Side-chain changes in a minibinder designed against a bacterial methylated-DNA--protein-cysteine methyltransferase

The starting design is a small helical protein that lies across a basic surface of its target, a bacterial methylated-DNA--protein-cysteine methyltransferase. All structures and binding effects described here are computed, not measured in the laboratory.

Target sequence: MKRAIRYESRLGPMLLTAEGDVLTGVWFLGQKHFPAAPPPCGQACPGDVLDRAARQLGEYLAGRRRVFDIRLAPAGTAFQQAVWEALLAIGHGETATYGELARRIGRPRSVRAVGAAVGKNPISILIPCHRVVGADGRLTGYAGGLDKKEALLALENPPTS

Starting binder sequence: PSYSFQEMLDLIDENGYLYEYVQRYGGDADDEDDEAAAANPEAYRNIRRFFERHVLPRLRRQQ

Co-folded model of the target and the binder:
């Protein structure tokens, strides 16, 4: 049975969903590709995957966490899942272009399809689609809005002075 | 100078416009080969229009 909580983050309200002991969704409310019929929001028991994900998101947004320890089960095609796995390999504070991502999955001639799959990422932040940018760090679009992408990237690479 | 489909696509990506381009013209393009799209006159017209509107002016200012 799918479960959901609302998480009030410093970047705005978010919907978190899980099934069993795996996280299946993370969205900013109002973002592109937000689920059409989300499960009703309840409360997560202490230690539930939703409780742990909310806590780890809070730690990440506060700059205290770089790596998430949450089992993920994003629903999608085999191609989409390959793209999302490749996103997971982009480390905290690192970035890649869509072309680089396409090359990493062995699909250098499918850059448009990679872009579509990145945009349909169902688990924002934990699958780090915000780390896909243009050359020289130029920002691309983001399903949650460009202001949120800028905030996430700045958090991961704060000014040196 | 004239740009091939692939050259325009690479520059769209490098200049930070790939998401907007795909959102406008990509649809459900799962597993689609970019070279197959390059042979489609409609796809070529769409990428050229987008490239000329958003990317080409940027490249000319950098020269």

The binder's first two helices rest against target Tyr98, Val111 and Arg112 and reach toward the target loop around Ala135 and Gly141. An acidic binder stretch, Asp30 to Glu35, runs from a loop into the third helix and meets target Arg107, Arg109 and Arg112. Each trial changes the running best, which is initially this design.

The first trial is Leu18→Met + Asp33→Trp. Leu18, in the second helix, packs against target Tyr98 and Val111, while Asp33, in the acidic loop, forms a salt bridge with target Arg109. Under these changes, predicted binding is much worse, and no reliable bound structure emerges. Losing a charge pair and making a packed side chain more flexible could both contribute, but their effects cannot be separated.

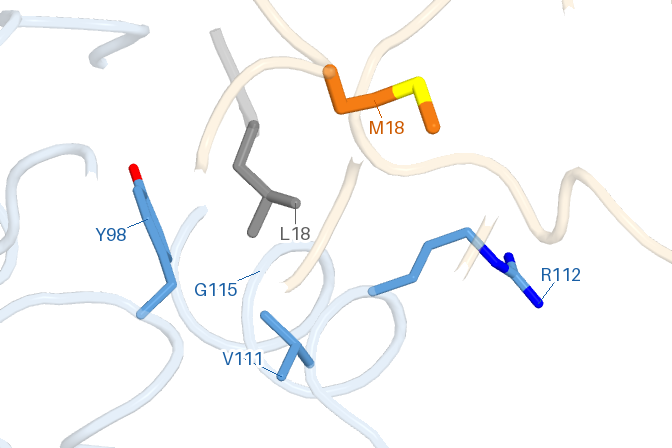
Leu18→Met beside target Tyr98, Val111 and Arg112, with the old side chain gray, the new one orange and target residues blue. Each close-up shows one of several predicted models, with close polar atoms joined by dashes; the text counts only contacts that most of the models share.

The next trial is Asp13→Arg + Glu32→Asp. Asp13, in the first helix, lies against target Tyr98 and hydrogen-bonds to the backbone of Tyr98 and Gly99. Glu32, in the acidic loop, pairs with target Arg112 and makes a backbone hydrogen bond with Ser110. For this variant, modelled binding deteriorates sharply, and its placement on the target is uncertain. Arginine cannot accept hydrogen bonds from backbone amides as a carboxylate does, and aspartate has less reach than glutamate, so either change may be responsible.

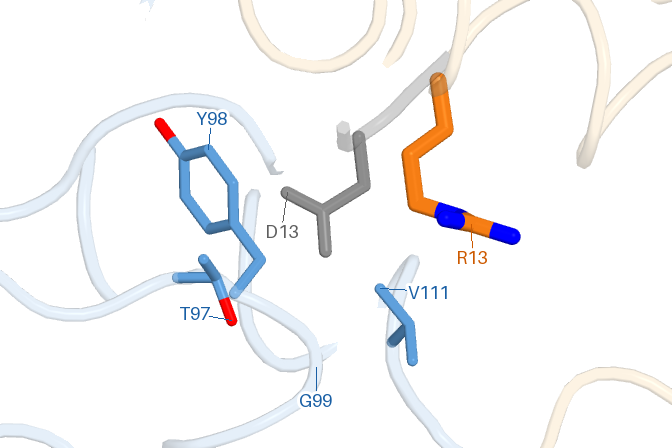
Asp13→Arg near target Tyr98 and Gly99.

Phe5→Trp + Leu9→Phe alters the first helix, where Leu9 packs against target Arg112 and Phe5 only grazes it. The pair is predicted to disfavor complex formation, and the model finds no convincing arrangement of the two proteins. Both replacements are larger, so together they may crowd the space beside the arginine.

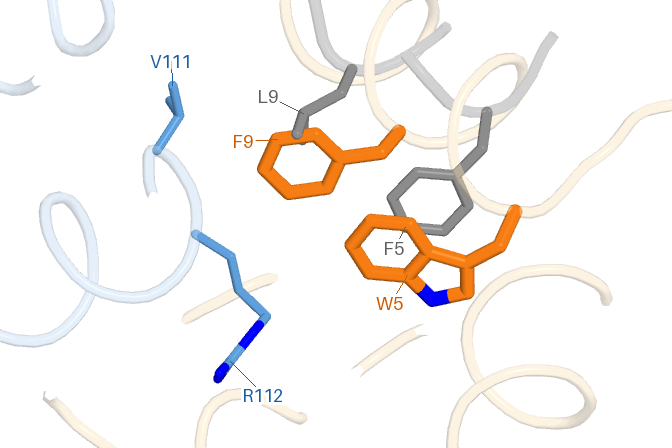
Leu9→Phe and Phe5→Trp beside target Val111 and Arg112.

Glu20→Asp shortens a side chain in the second helix that makes slight contact with target Thr140. This variant is predicted to bind more strongly than the running best, and the change is kept. Asp20 merely brushes target Gly141, so its contacts do little to explain the gain. In the updated model, binder Phe5 packs against target Arg112, and binder Asn15 hydrogen-bonds to target Arg138.

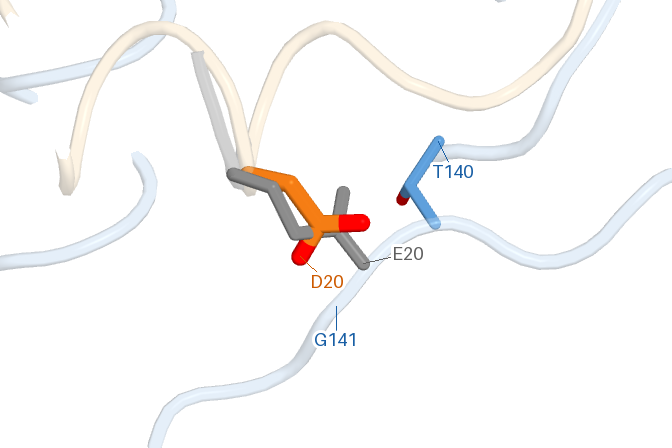
Glu20→Asp near target Thr140 and Gly141.

Gly26→Ala adds a methyl group in the loop after the second helix, at a position with no lasting target contact. With it in place, binding is predicted to be far weaker than for the running best, and the complex cannot be modelled with confidence. Glycine allows backbone angles that are costly for alanine, and the loop may need such a turn to position the acidic stretch that follows.

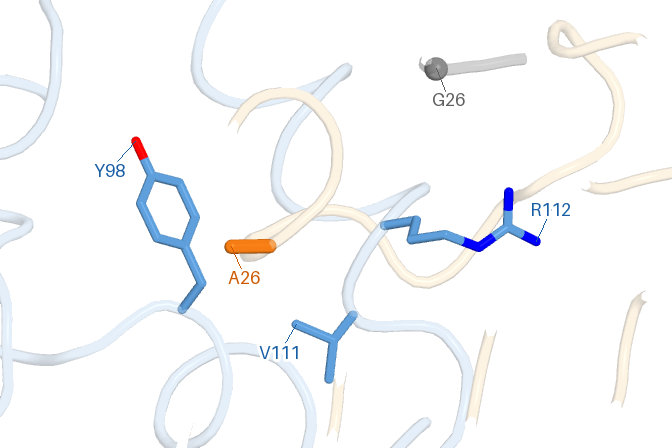
Gly26→Ala laid onto the earlier design's pose, with target Tyr98, Val111 and Arg112.

Tyr19→Ala removes a ring from the second helix that rests on target Gly119, Gly141 and Tyr142. Under this change, computed binding is worse. Ala19 retains only the Gly141 contact. Binder Gln23 gains packing against target Lys32, but binder Phe5, Glu14 and Asn15 lose their respective packing or hydrogen bonding with Arg112, Ala135 and Arg138. Glycines leave a shallow surface that a flat ring can cover, and a methyl group is probably too small to do so.

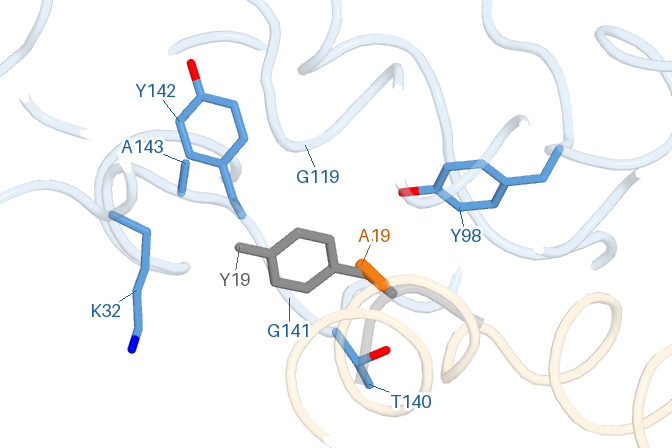
Tyr19→Ala among target Gly119, Gly141 and Tyr142.

Leu18→Phe puts a ring in place of the leucine that sits against target Tyr98 and Val111. For this variant, binding is expected to deteriorate. Phe18 keeps both neighbors and also reaches target Arg112 and Gly115, while the hydrogen bond from binder Asn15 to target Arg138 disappears. Touching more of the target does not ensure a better fit, and this site may suit the compact, branched shape of leucine.

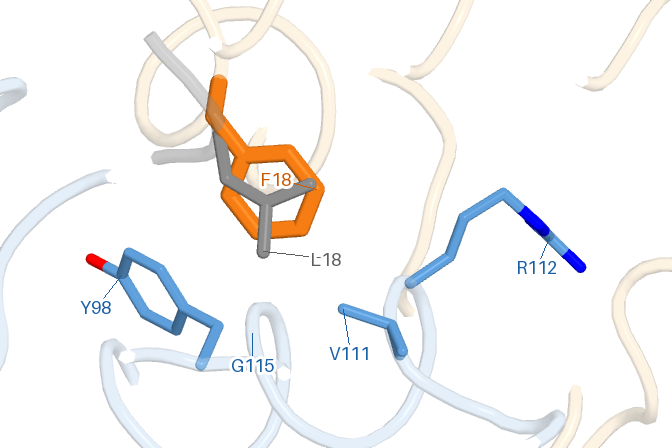
Leu18→Phe among target Tyr98, Val111, Arg112 and Gly115.

Glu32→Met neutralizes the loop residue that pairs with target Arg112 and bonds through the backbone to Ser110. The change is computed to disfavor complex formation. Met32 makes a backbone hydrogen bond with Arg112, but the salt bridge is gone. So are the packing of binder Phe5 on Arg112 and the hydrogen bonds from binder Asp13 to the Tyr98 backbone and from Asn15 to Arg138. A similar length apparently does not make up for the missing charge.

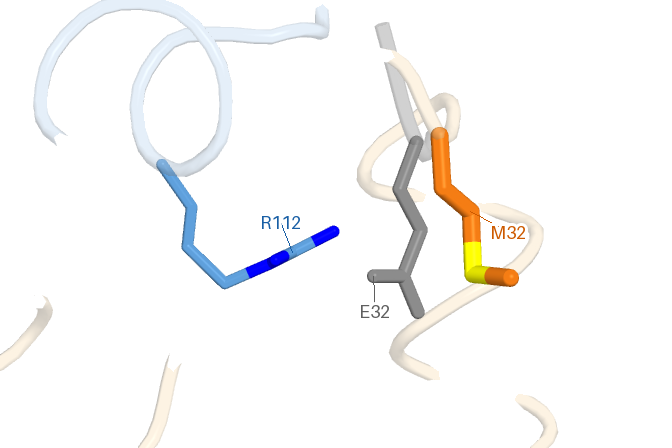
Glu32→Met beside target Arg112.

Asp33→Trp + Asp34→Val replaces adjacent acids. Asp33 pairs with target Arg109. Asp34, at the start of the third helix, forms a salt bridge with target Arg112, packs against Arg109 and Ser110, and hydrogen-bonds to the backbone from Arg109 to Val111. The variant is predicted to bind far less strongly than the running best, with no dependable binding mode. Hydrophobic side chains probably cannot satisfy this charged, polar patch. Trp33 has appeared only alongside other changes, so its own cost is unknown.

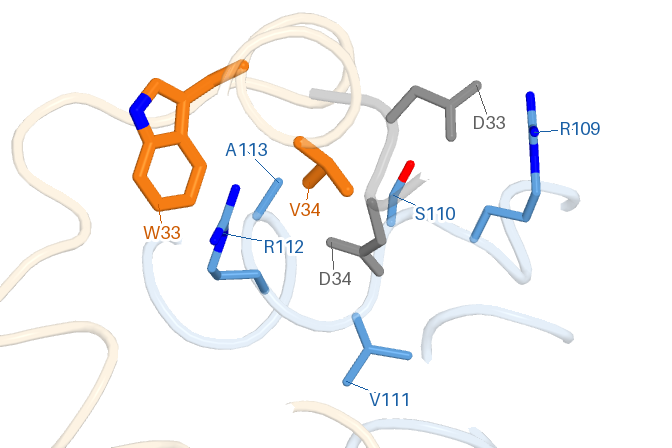
Asp34→Val and Asp33→Trp against the target segment from Arg109 to Ala113.

Phe5→Tyr + Asp20→Glu adds a hydroxyl to the ring packed on target Arg112 and restores glutamate where Asp20 brushes target Gly141. With both in place, modelled binding is weaker than for the running best. Tyr5 only skims Arg112, Glu20 has no stable target contact, and the hydrogen bonds from binder Asn15 to Arg138 and from binder Glu32 to Ser110 are lost. Undoing the earlier gain at position 20 could suffice to explain this, so the tyrosine is not necessarily at fault.

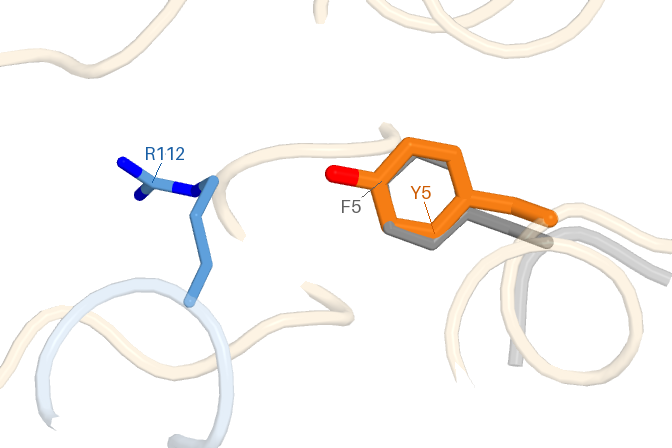
Phe5→Tyr beside target Arg112.

Glu14→Pro + Ala37→Pro affects the first and third helices. Glu14 rests on target Ala135 and shares a backbone hydrogen bond with it, while Ala37 lightly touches target Arg112. Under these changes, binding is expected to be much worse, and the binder has no well-defined position. Proline lacks an amide hydrogen and tends to distort helices, so either substitution could disturb the backbone that presents the interface.

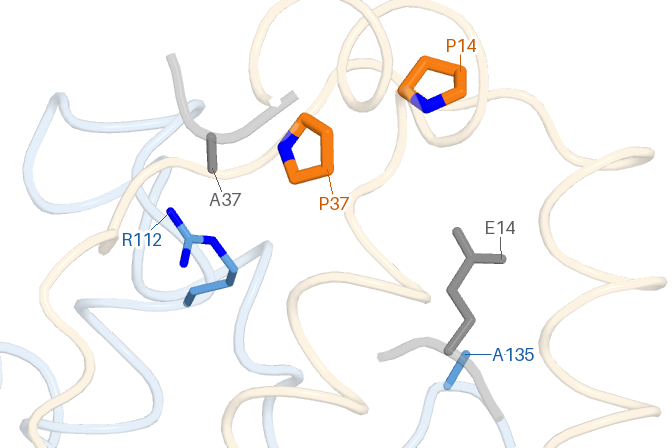
Glu14→Pro and Ala37→Pro laid onto the earlier design's pose, with target Arg112 and Ala135.

Glu32→Ala truncates the loop residue that forms a salt bridge with target Arg112 and a backbone bond with Ser110. For this variant, predicted binding deteriorates severely, and no trustworthy complex is obtained. Alanine loses both charge and length, whereas methionine keeps the length and costs less. Together with the setback in the trial containing Asp32, this suggests that the position needs both reach and negative charge.

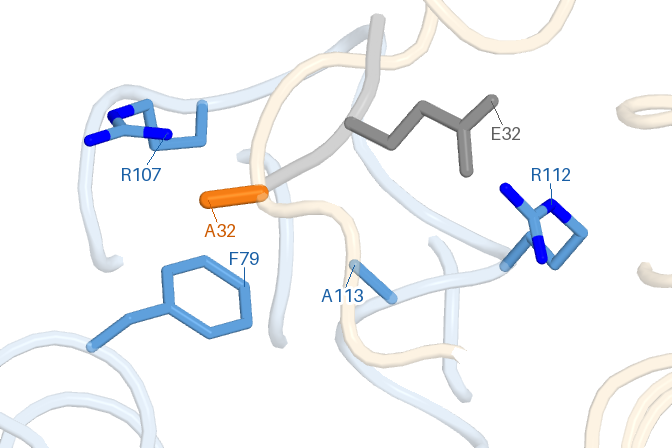
Glu32→Ala near target Arg107, Arg112 and Ala113.

Asp34→Glu lengthens the acid that pairs with target Arg112 and bonds to the backbone from Arg109 to Val111. This is expected to disfavor complex formation. Glu34 still packs against that segment and hydrogen-bonds to its backbone, but the salt bridge and the bond to the Ser110 backbone are lost. Binder Glu32 also lets go of Ser110, and binder Asn15 of Arg138. The shorter aspartate seems to place its carboxylate where it can serve the backbone and the arginine at once.

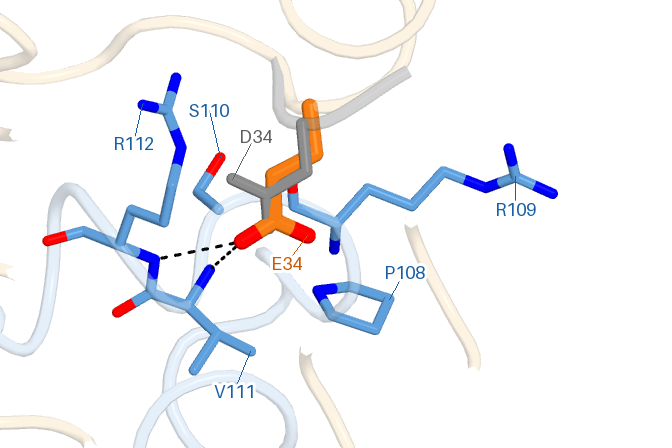
Asp34→Glu against target Arg109, Ser110, Val111 and Arg112.

In Asn15→His + Gly27→Ile, the first-helix asparagine being replaced hydrogen-bonds to target Arg138, and the loop glycine has no persistent target contact. The variant is predicted to bind more strongly than the running best, and both changes are carried forward. His15 makes only marginal contact with Arg138, while Ile27 packs against target Arg112. Added nonpolar cover for the arginine is a plausible reason, although neither change is tested alone. The Asn15 hydrogen bond, lost in several earlier variants, appears to be dispensable here.

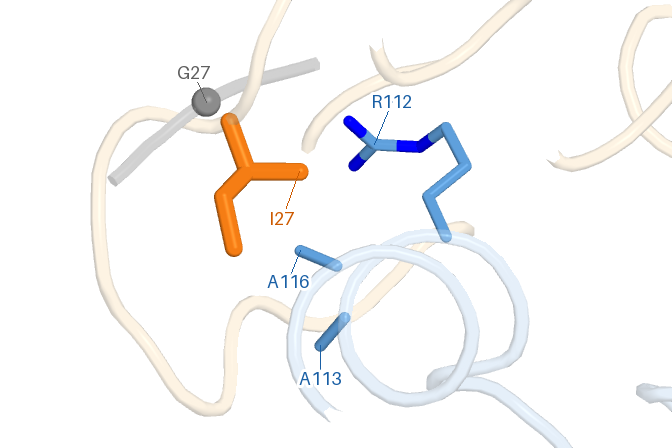
Gly27→Ile near target Arg112, Ala113 and Ala116.

Ser2→Pro changes a residue near the binder's amino terminus that stays clear of the target. With it in place, predicted binding is stronger than for the running best, and it is retained. Pro2 makes no regular contact either, so the interface offers no explanation. Proline might stiffen the chain leading into the first helix.

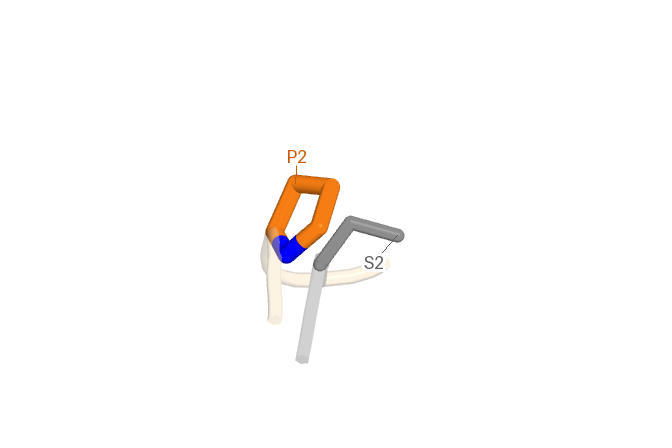
Ser2→Pro, with no target residue close enough to be drawn.

Glu14→Asp + Ala43→Glu shortens the residue that packs on target Ala135 and bonds to its backbone, and adds an acid at a fourth-helix position with no steady target contact. Under these changes, computed binding is better, and both are kept. Asp14 preserves the contacts with Ala135, and Glu43 forms a new salt bridge with target Arg112. That charge pair may account for the gain, though its contribution is not isolated.

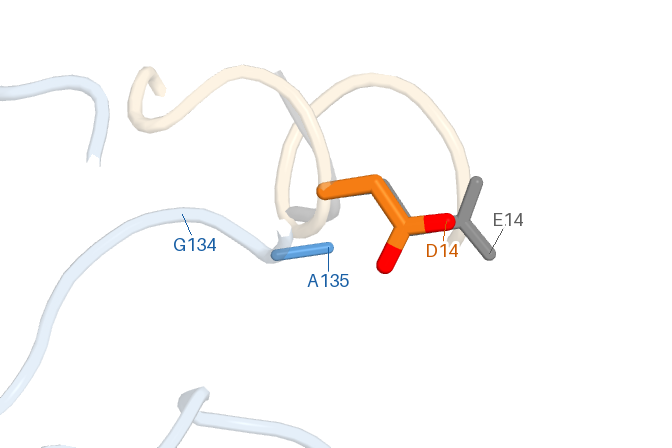
Glu14→Asp beside target Gly134 and Ala135.

The best design overall carries Ser2→Pro + Glu14→Asp + Asn15→His + Glu20→Asp + Gly27→Ile + Ala43→Glu. It is predicted to bind far better than the starting design, and its interface is modelled with confidence. Here binder Asp20 hydrogen-bonds to target Thr140 and the Gly141 backbone, and binder Asp28 pairs with target Lys120.

Final binder sequence: PPYSFQEMLDLIDDHGYLYDYVQRYGIDADDEDDEAAAANPEEYRNIRRFFERHVLPRLRRQQ

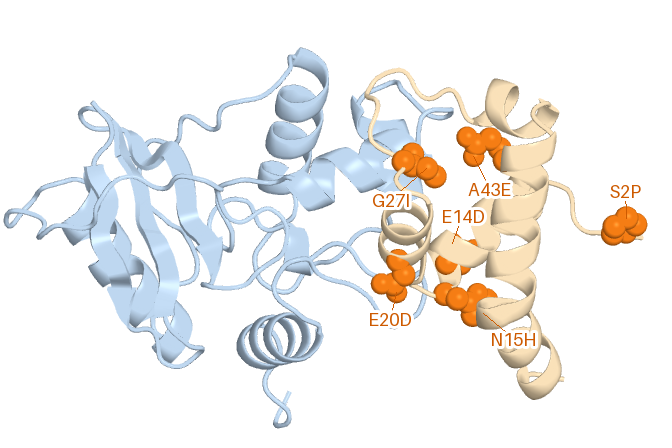
The whole final complex, with the target pale blue, the binder pale orange and side chains that differ from the start as orange spheres.

The predictions favor a binder built around target Arg112, with acids at binder positions 32, 34 and 43 meeting its charge and Phe5, Leu9, Tyr21, Val22 and Ile27 packing against it. Length matters as well as charge, with glutamate preferred at 32 and aspartate at 20 and 34. In the best model, binder Asp33 and Glu35 pair with target Arg109, and binder Asp13 engages the backbone of target Tyr98 and Gly99, although these acids are never tested singly. The nonpolar sites favor leucine at binder position 18, against target Tyr98 and Val111, and tyrosine at 19, over target Gly119, Gly141 and Tyr142. The predictions argue against neutralizing the acidic stretch, enlarging Leu18 or the Phe5 and Leu9 pair, placing prolines within the helices, and replacing Gly26, which seems to matter even without a steady target contact.